Nanobody variants against a CENP-V/GFA domain-containing protein

The target is a CENP-V/GFA domain-containing protein from Alphaproteobacteria: MKGHCHCGAVRWQSDGKVAWSCYCHCADCRRNCAAPVTAFFGLPHESVTWSGDAPRIYRSTDRVERLFCGTCGTQMAYRNADDRVNIHLYTATLEDPSALPPRFHVFHTARLPWLDLQDDLPRFDRTAG

The starting nanobody, numbered sequentially along its chain, is: QVQLVESGGGMVQPGGSLRLSCAASGFTVSEHDMAWVRRAPGKGPEWVSTIGSSEGSGYYADSVKGRFTISRDNAKNTLYLQMNSLKPEDTALYYCARFIFELFFYDDDLSDYWGQGTQVTVSS

The two are predicted to dock like this:
Amino acid sequence: MKGHCHCGAVRWQSDGKVAWSCYCHCADCRRNCAAPVTAFFGLPHESVTWSGDAPRIYRSTDRVERLFCGTCGTQMAYRNADDRVNIHLYTATLEDPSALPPRFHVFHTARLPWLDLQDDLPRFDRTAG
Amino acid sequence: QVQLVESGGGMVQPGGSLRLSCAASGFTVSEHDMAWVRRAPGKGPEWVSTIGSSEGSGYYADSVKGRFTISRDNAKNTLYLQMNSLKPEDTALYYCARFIFELFFYDDDLSDYWGQGTQVTVSS
Repeated sequence: MKGHCHCGAVRWQSDGKVAWSCYCHCADCRRNCAAPVTAFFGLPHESVTWSGDAPRIYRSTDRVERLFCGTCGTQMAYRNADDRVNIHLYTATLEDPSALPPRFHVFHTARLPWLDLQDDLPRFDRTAG
Repeated sequence: QVQLVESGGGMVQPGGSLRLSCAASGFTVSEHDMAWVRRAPGKGPEWVSTIGSSEGSGYYADSVKGRFTISRDNAKNTLYLQMNSLKPEDTALYYCARFIFELFFYDDDLSDYWGQGTQVTVSS
């Protein structure tokens, strides 16, 4: 699978096994992506190859890095030092986002009250413990 | 060691009710999102309901909404599923689970997170 930023300068590819795919309603992801909800999926850190321009890194905490395109600003990925297995990639960066639909919701209590997604997917108050 | 023990299943006629119980040990139920999942004969796992750790909100699959109620008793460290207006399509083996990402996507080797389940059979 492959993905890129809006301008195409930052690209990624992976032949890794998708670990999971979900909607995230948390306030941090909403602000980081300027969106009312985000979708991301997990891939093994080692399976992801970056090409073109290197993504820029915003360290939002001691443990969290947020990768983005320095040219167009597209938010590409999230990695957390506590997750030694998977990097989170934003579904919207996929060449074909329709191929990898979210399968559940996390941080559902943080959702905006005017956003009501009409699916039958599992909903959780937080990430996996 | 985490352990989940389901009970309360049985045979009922359509329209009947059952209450399932899930006794947890090795962790505190109120500190985690907890779920009920079912497996009908010849089918894969199907999410039924989740109770959230933050607000205790109950979430339900459309197929059970309005008929099933998830709850917990923190003093007994026990999760419940009240099932009303049961239908033949509710026939399944019911499991409780602590939420993990892999539960719903790829790693089906979840034996550490599943009990034996409790059988619910709805038939006339």

All structures and changes in binding here come from computation, not experiment.

What does D to L at position 33, in the binder's CDR1, do?

Prediction: It ranks far worse. D33 lies against target F124 and D125 and hydrogen bonds to the backbone of D125 and R126. The variant has no reliable placement, perhaps because leucine's side chain cannot make those bonds.

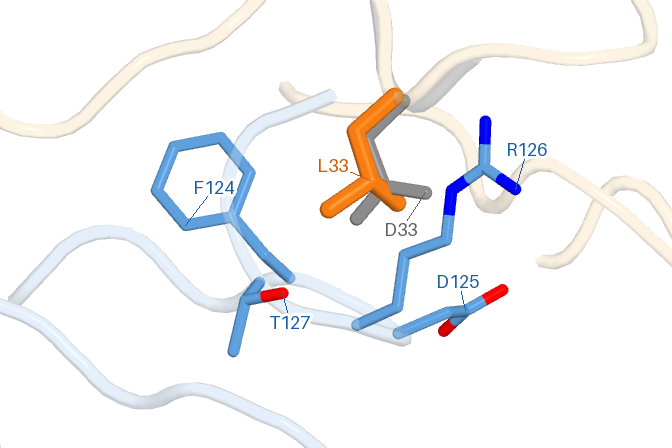
D to L at position 33, overlaid on the parent's pose near target F124, D125 and R126, with the old side chain gray, the new one orange and target residues blue. These views use one predicted model apiece and draw its polar contacts as dashes; some don't hold up in repeat predictions, and the text doesn't count them.

How does G to L at position 52, in CDR2, fare?

Prediction: This replacement is expected to hurt greatly. G52 only grazes target D125, and with leucine the binding mode becomes uncertain. There may be little room for a side chain here.

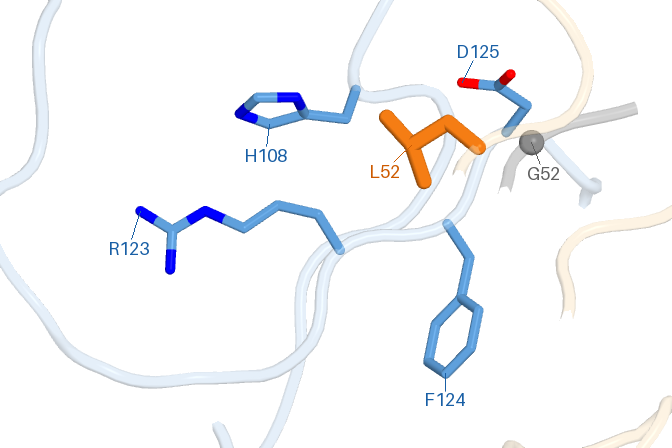
G to L at position 52, with target H108, R123, F124 and D125.

What follows from F to I at position 99, in CDR3?

Prediction: The variant is a much poorer predicted binder. F99 nestles among target F104, V106, F124, T127 and A128, whereas isoleucine yields no dependable model. A smaller, branched side chain probably cannot cover this largely nonpolar patch as the ring does.

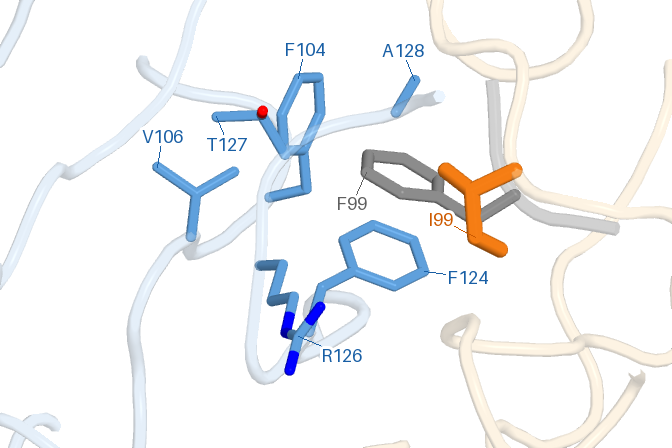
F to I at position 99, among target F104, V106, F124, T127 and A128.

What about D to M at position 33 together with F to Y at position 105?

Prediction: The pair is predicted to destabilize the complex severely. Methionine removes the carboxylate that bonds to the target backbone, and tyrosine adds a hydroxyl to a CDR3 ring resting on target W20 and S21. No clear arrangement emerges, and the two effects cannot be separated.

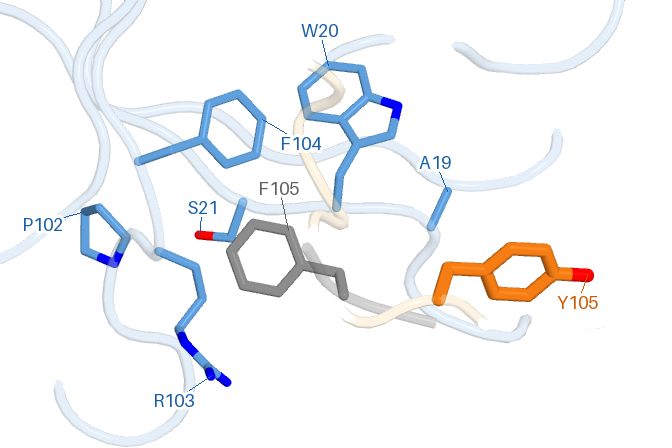
F to Y at position 105, overlaid on the parent's pose near target W20, S21 and R103.

How do G to K at position 52 and S to D at position 53 perform?

Prediction: They rank far worse. Both original CDR2 residues skim target D125, and S53 also brushes target R126. The variant cannot be placed with confidence; added bulk or charge could be responsible.

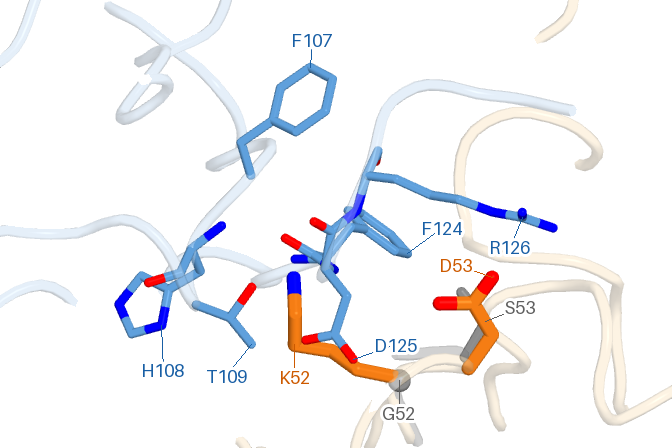
G to K at position 52 and S to D at position 53, overlaid on the parent's pose near target D125 and R126.

What is the effect of Y to Q at position 106, in CDR3?

Prediction: The ranking is about the same, and the parent sequence stays. Y106 rests on target V18, while glutamine makes only glancing contact with V18 and A19. The ring's packing therefore seems to contribute little.

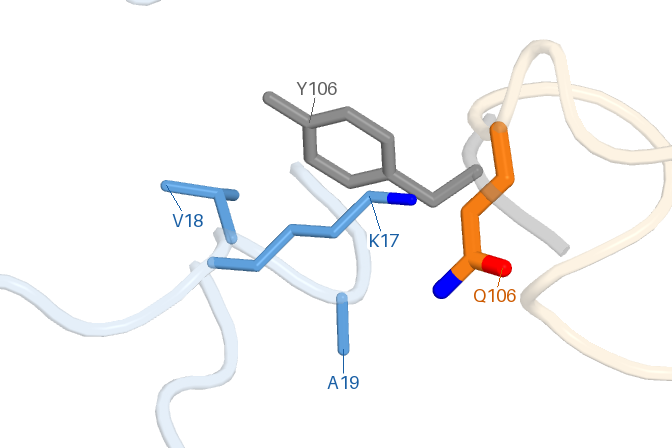
Y to Q at position 106, with target K17, V18 and A19.

What happens with T to Y at position 50 and G to H at position 52?

Prediction: This step is expected to hurt badly. In CDR2, T50 sits against target F124 and G52 lies near target D125. With two rings there, no convincing complex forms in the model. Crowding would fit all the replacements tried at position 52, though tyrosine may share the blame.

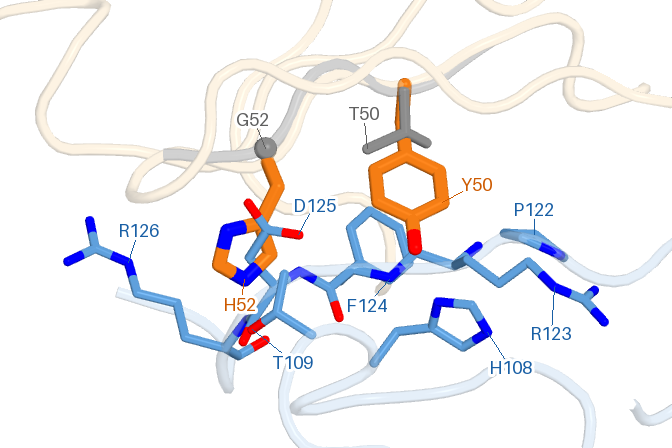
T to Y at position 50 and G to H at position 52, overlaid on the parent's pose near target R123, F124 and D125.

How about T to A at position 50 with F to V at position 104?

Prediction: The result is a far poorer predicted binder. Binder F104, in CDR3, meets the target's own F104, P122 and F124, the last of which binder T50 also touches. Shrinking both plausibly strips away nonpolar packing, but the new contacts are too uncertain to read.

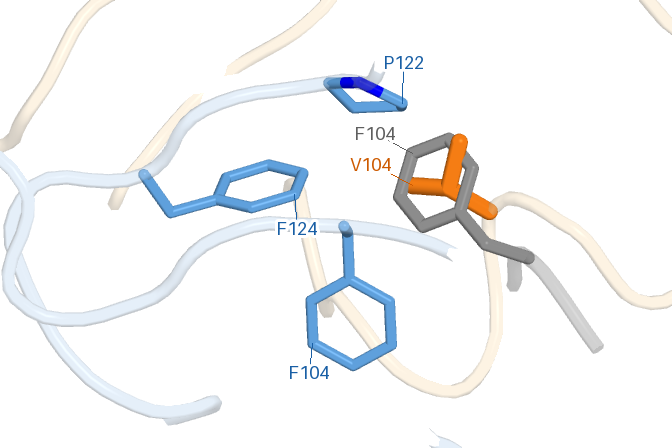
F to V at binder position 104, overlaid on the parent's pose near target F104, P122 and F124.

Where does D to H at position 33 rank?

Prediction: It ranks far worse, with no trustworthy placement. Histidine can form hydrogen bonds, but its ring may not reproduce aspartate's fit to the backbone of target D125 and R126.

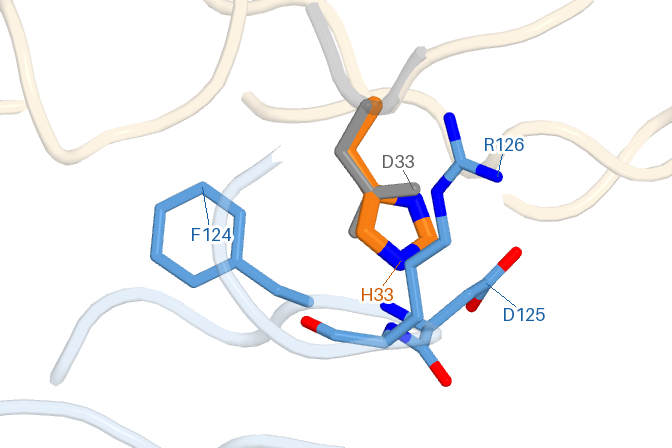
D to H at position 33, overlaid on the parent's pose near target F124, D125 and R126.

What does F to M at position 101, in CDR3, do?

Prediction: It is predicted to stabilize the complex and enters the parent sequence. F101 contacts target W20, F104, V106, T127 and A128, and methionine keeps all but A128. Binder I100 now reaches that residue, and binder E102 meets target W20. A flexible hydrophobic side chain may let the loop settle more closely.

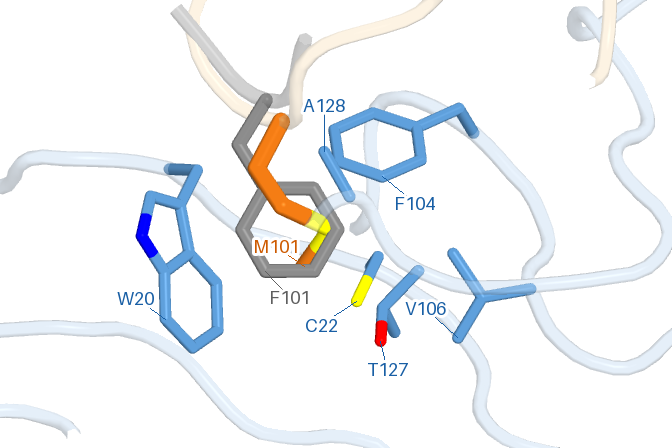
F to M at position 101, with target W20, F104, V106, T127 and A128.

How do I to V at position 100 and D to Y at position 107 fare?

Prediction: This CDR3 pair ranks better, and both are carried forward. Valine touches target A128 more lightly than isoleucine, and neither residue at position 107 holds a steady target contact. Elsewhere, binder E55 gains packing on target T109 and a backbone hydrogen bond with target D125. Binder Y59 gains contact with target F124 but loses its hydrogen bond to target H108. The local contacts do not explain the gain, and neither replacement can be credited alone.

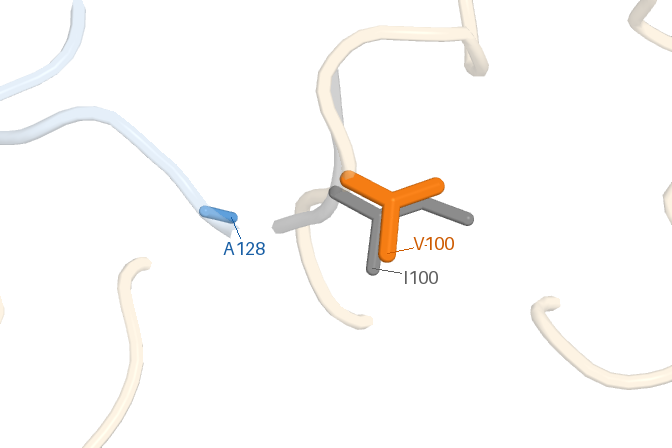
I to V at position 100, beside target A128.

What comes of D to N at position 33 with G to F at position 56?

Prediction: Together they are expected to hurt severely. Asparagine removes the charge of the side chain that bonds to the target backbone, while phenylalanine adds bulk where CDR2 just grazes target D125. Either could explain why the model finds no reliable fit.

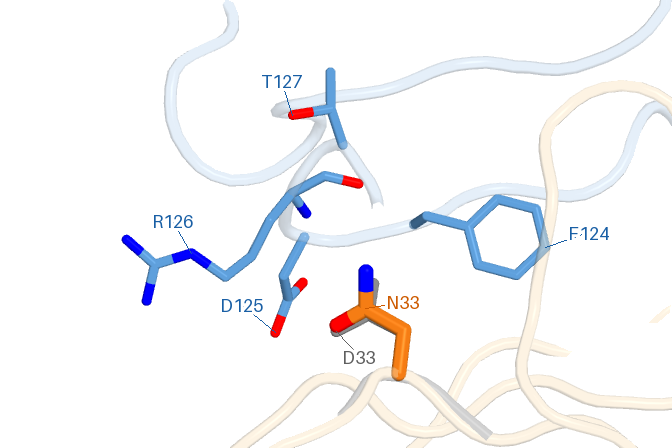
D to N at position 33, overlaid on the parent's pose near target F124, D125 and R126.

What is the effect of F to S at position 105?

Prediction: The variant is a better predicted binder and becomes the parent sequence. Before this step, F105 lies against target V18, W20 and R103. Serine keeps the latter two and adds a hydrogen bond to the backbone of target S21. That bond may outweigh the losses nearby: binder M101 leaves target V106, and binder Y106 gives up packing on target A19 and a hydrogen bond to the target's V18 backbone.

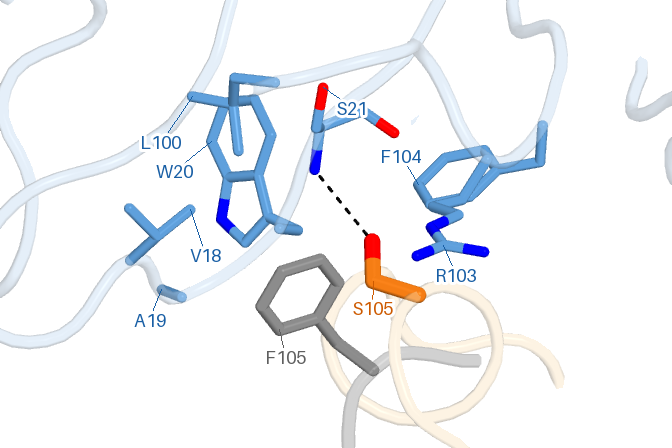
F to S at position 105, with target V18, W20, S21 and R103.

What happens with M to P at position 101?

Prediction: Proline is predicted to destabilize the complex greatly, so methionine stays. M101 touches target W20, F104, T127 and A128, and its backbone hydrogen bonds to that of A128. Proline, short and lacking a backbone NH, keeps only W20. Binder E102 also loses target A19 and W20, and binder S105 loses W20. New packing by binder V100 on target A128, and by binder Y106 on target S21 and L100, apparently cannot compensate.

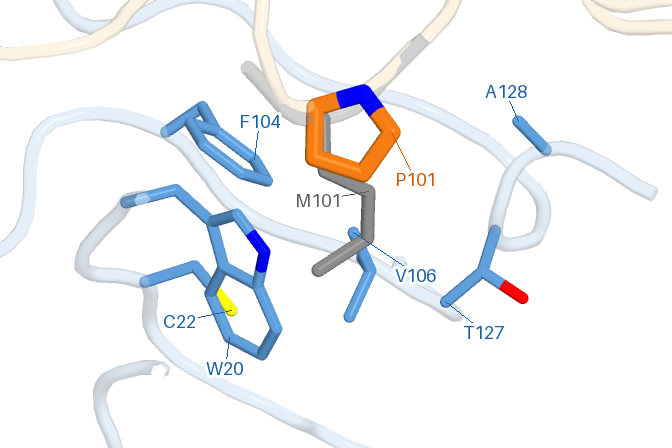
M to P at position 101, with target W20, F104, T127 and A128.

How does S to K at position 54, in CDR2, perform?

Prediction: It is expected to make little difference and is not kept. Serine hydrogen bonds to target D125, whereas lysine hardly reaches it. The bond may be dispensable, or attraction between opposite charges may offset its loss.

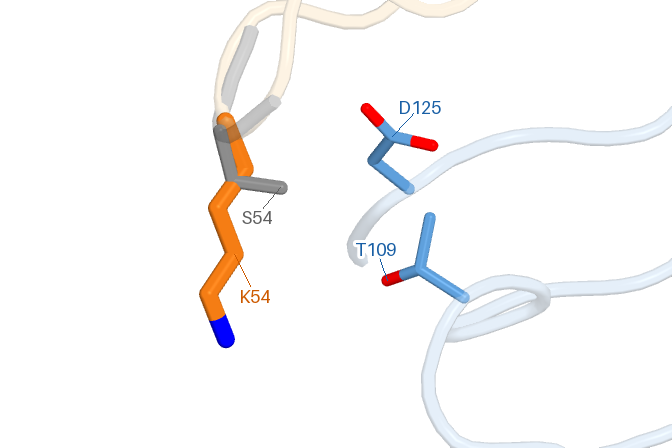
S to K at position 54, with target T109 and D125.

The best design overall ranks far better than the start. It carries I to V at position 100, F to M at position 101, F to S at position 105 and D to Y at position 107: QVQLVESGGGMVQPGGSLRLSCAASGFTVSEHDMAWVRRAPGKGPEWVSTIGSSEGSGYYADSVKGRFTISRDNAKNTLYLQMNSLKPEDTALYYCARFVMELFSYYDDLSDYWGQGTQVTVSS

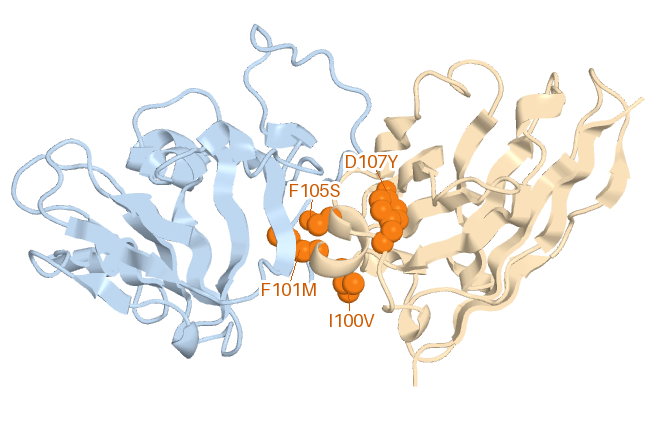
The whole final complex, with the target pale blue, the binder pale orange and side chains that differ from the start as orange spheres.

The predictions favor a binder that covers the nonpolar surface around target F104 and F124 with aromatic rings at positions 99 and 104, while framework W47 rests on target L121 and P122. They prefer flexible methionine at position 101, spanning target W20 and A128, and serine at position 105, bonding to the target's S21 backbone. Binder V100 and Y107 are supported only as a pair.

They also favor aspartate at position 33, bonded to the target backbone despite the like charge of target D125, and small residues at positions 50 and 52. Positions 54 and 106 tolerate the replacements tried. The changes they argue against are replacing D33, adding bulk at position 52, shrinking F99 and placing proline at position 101.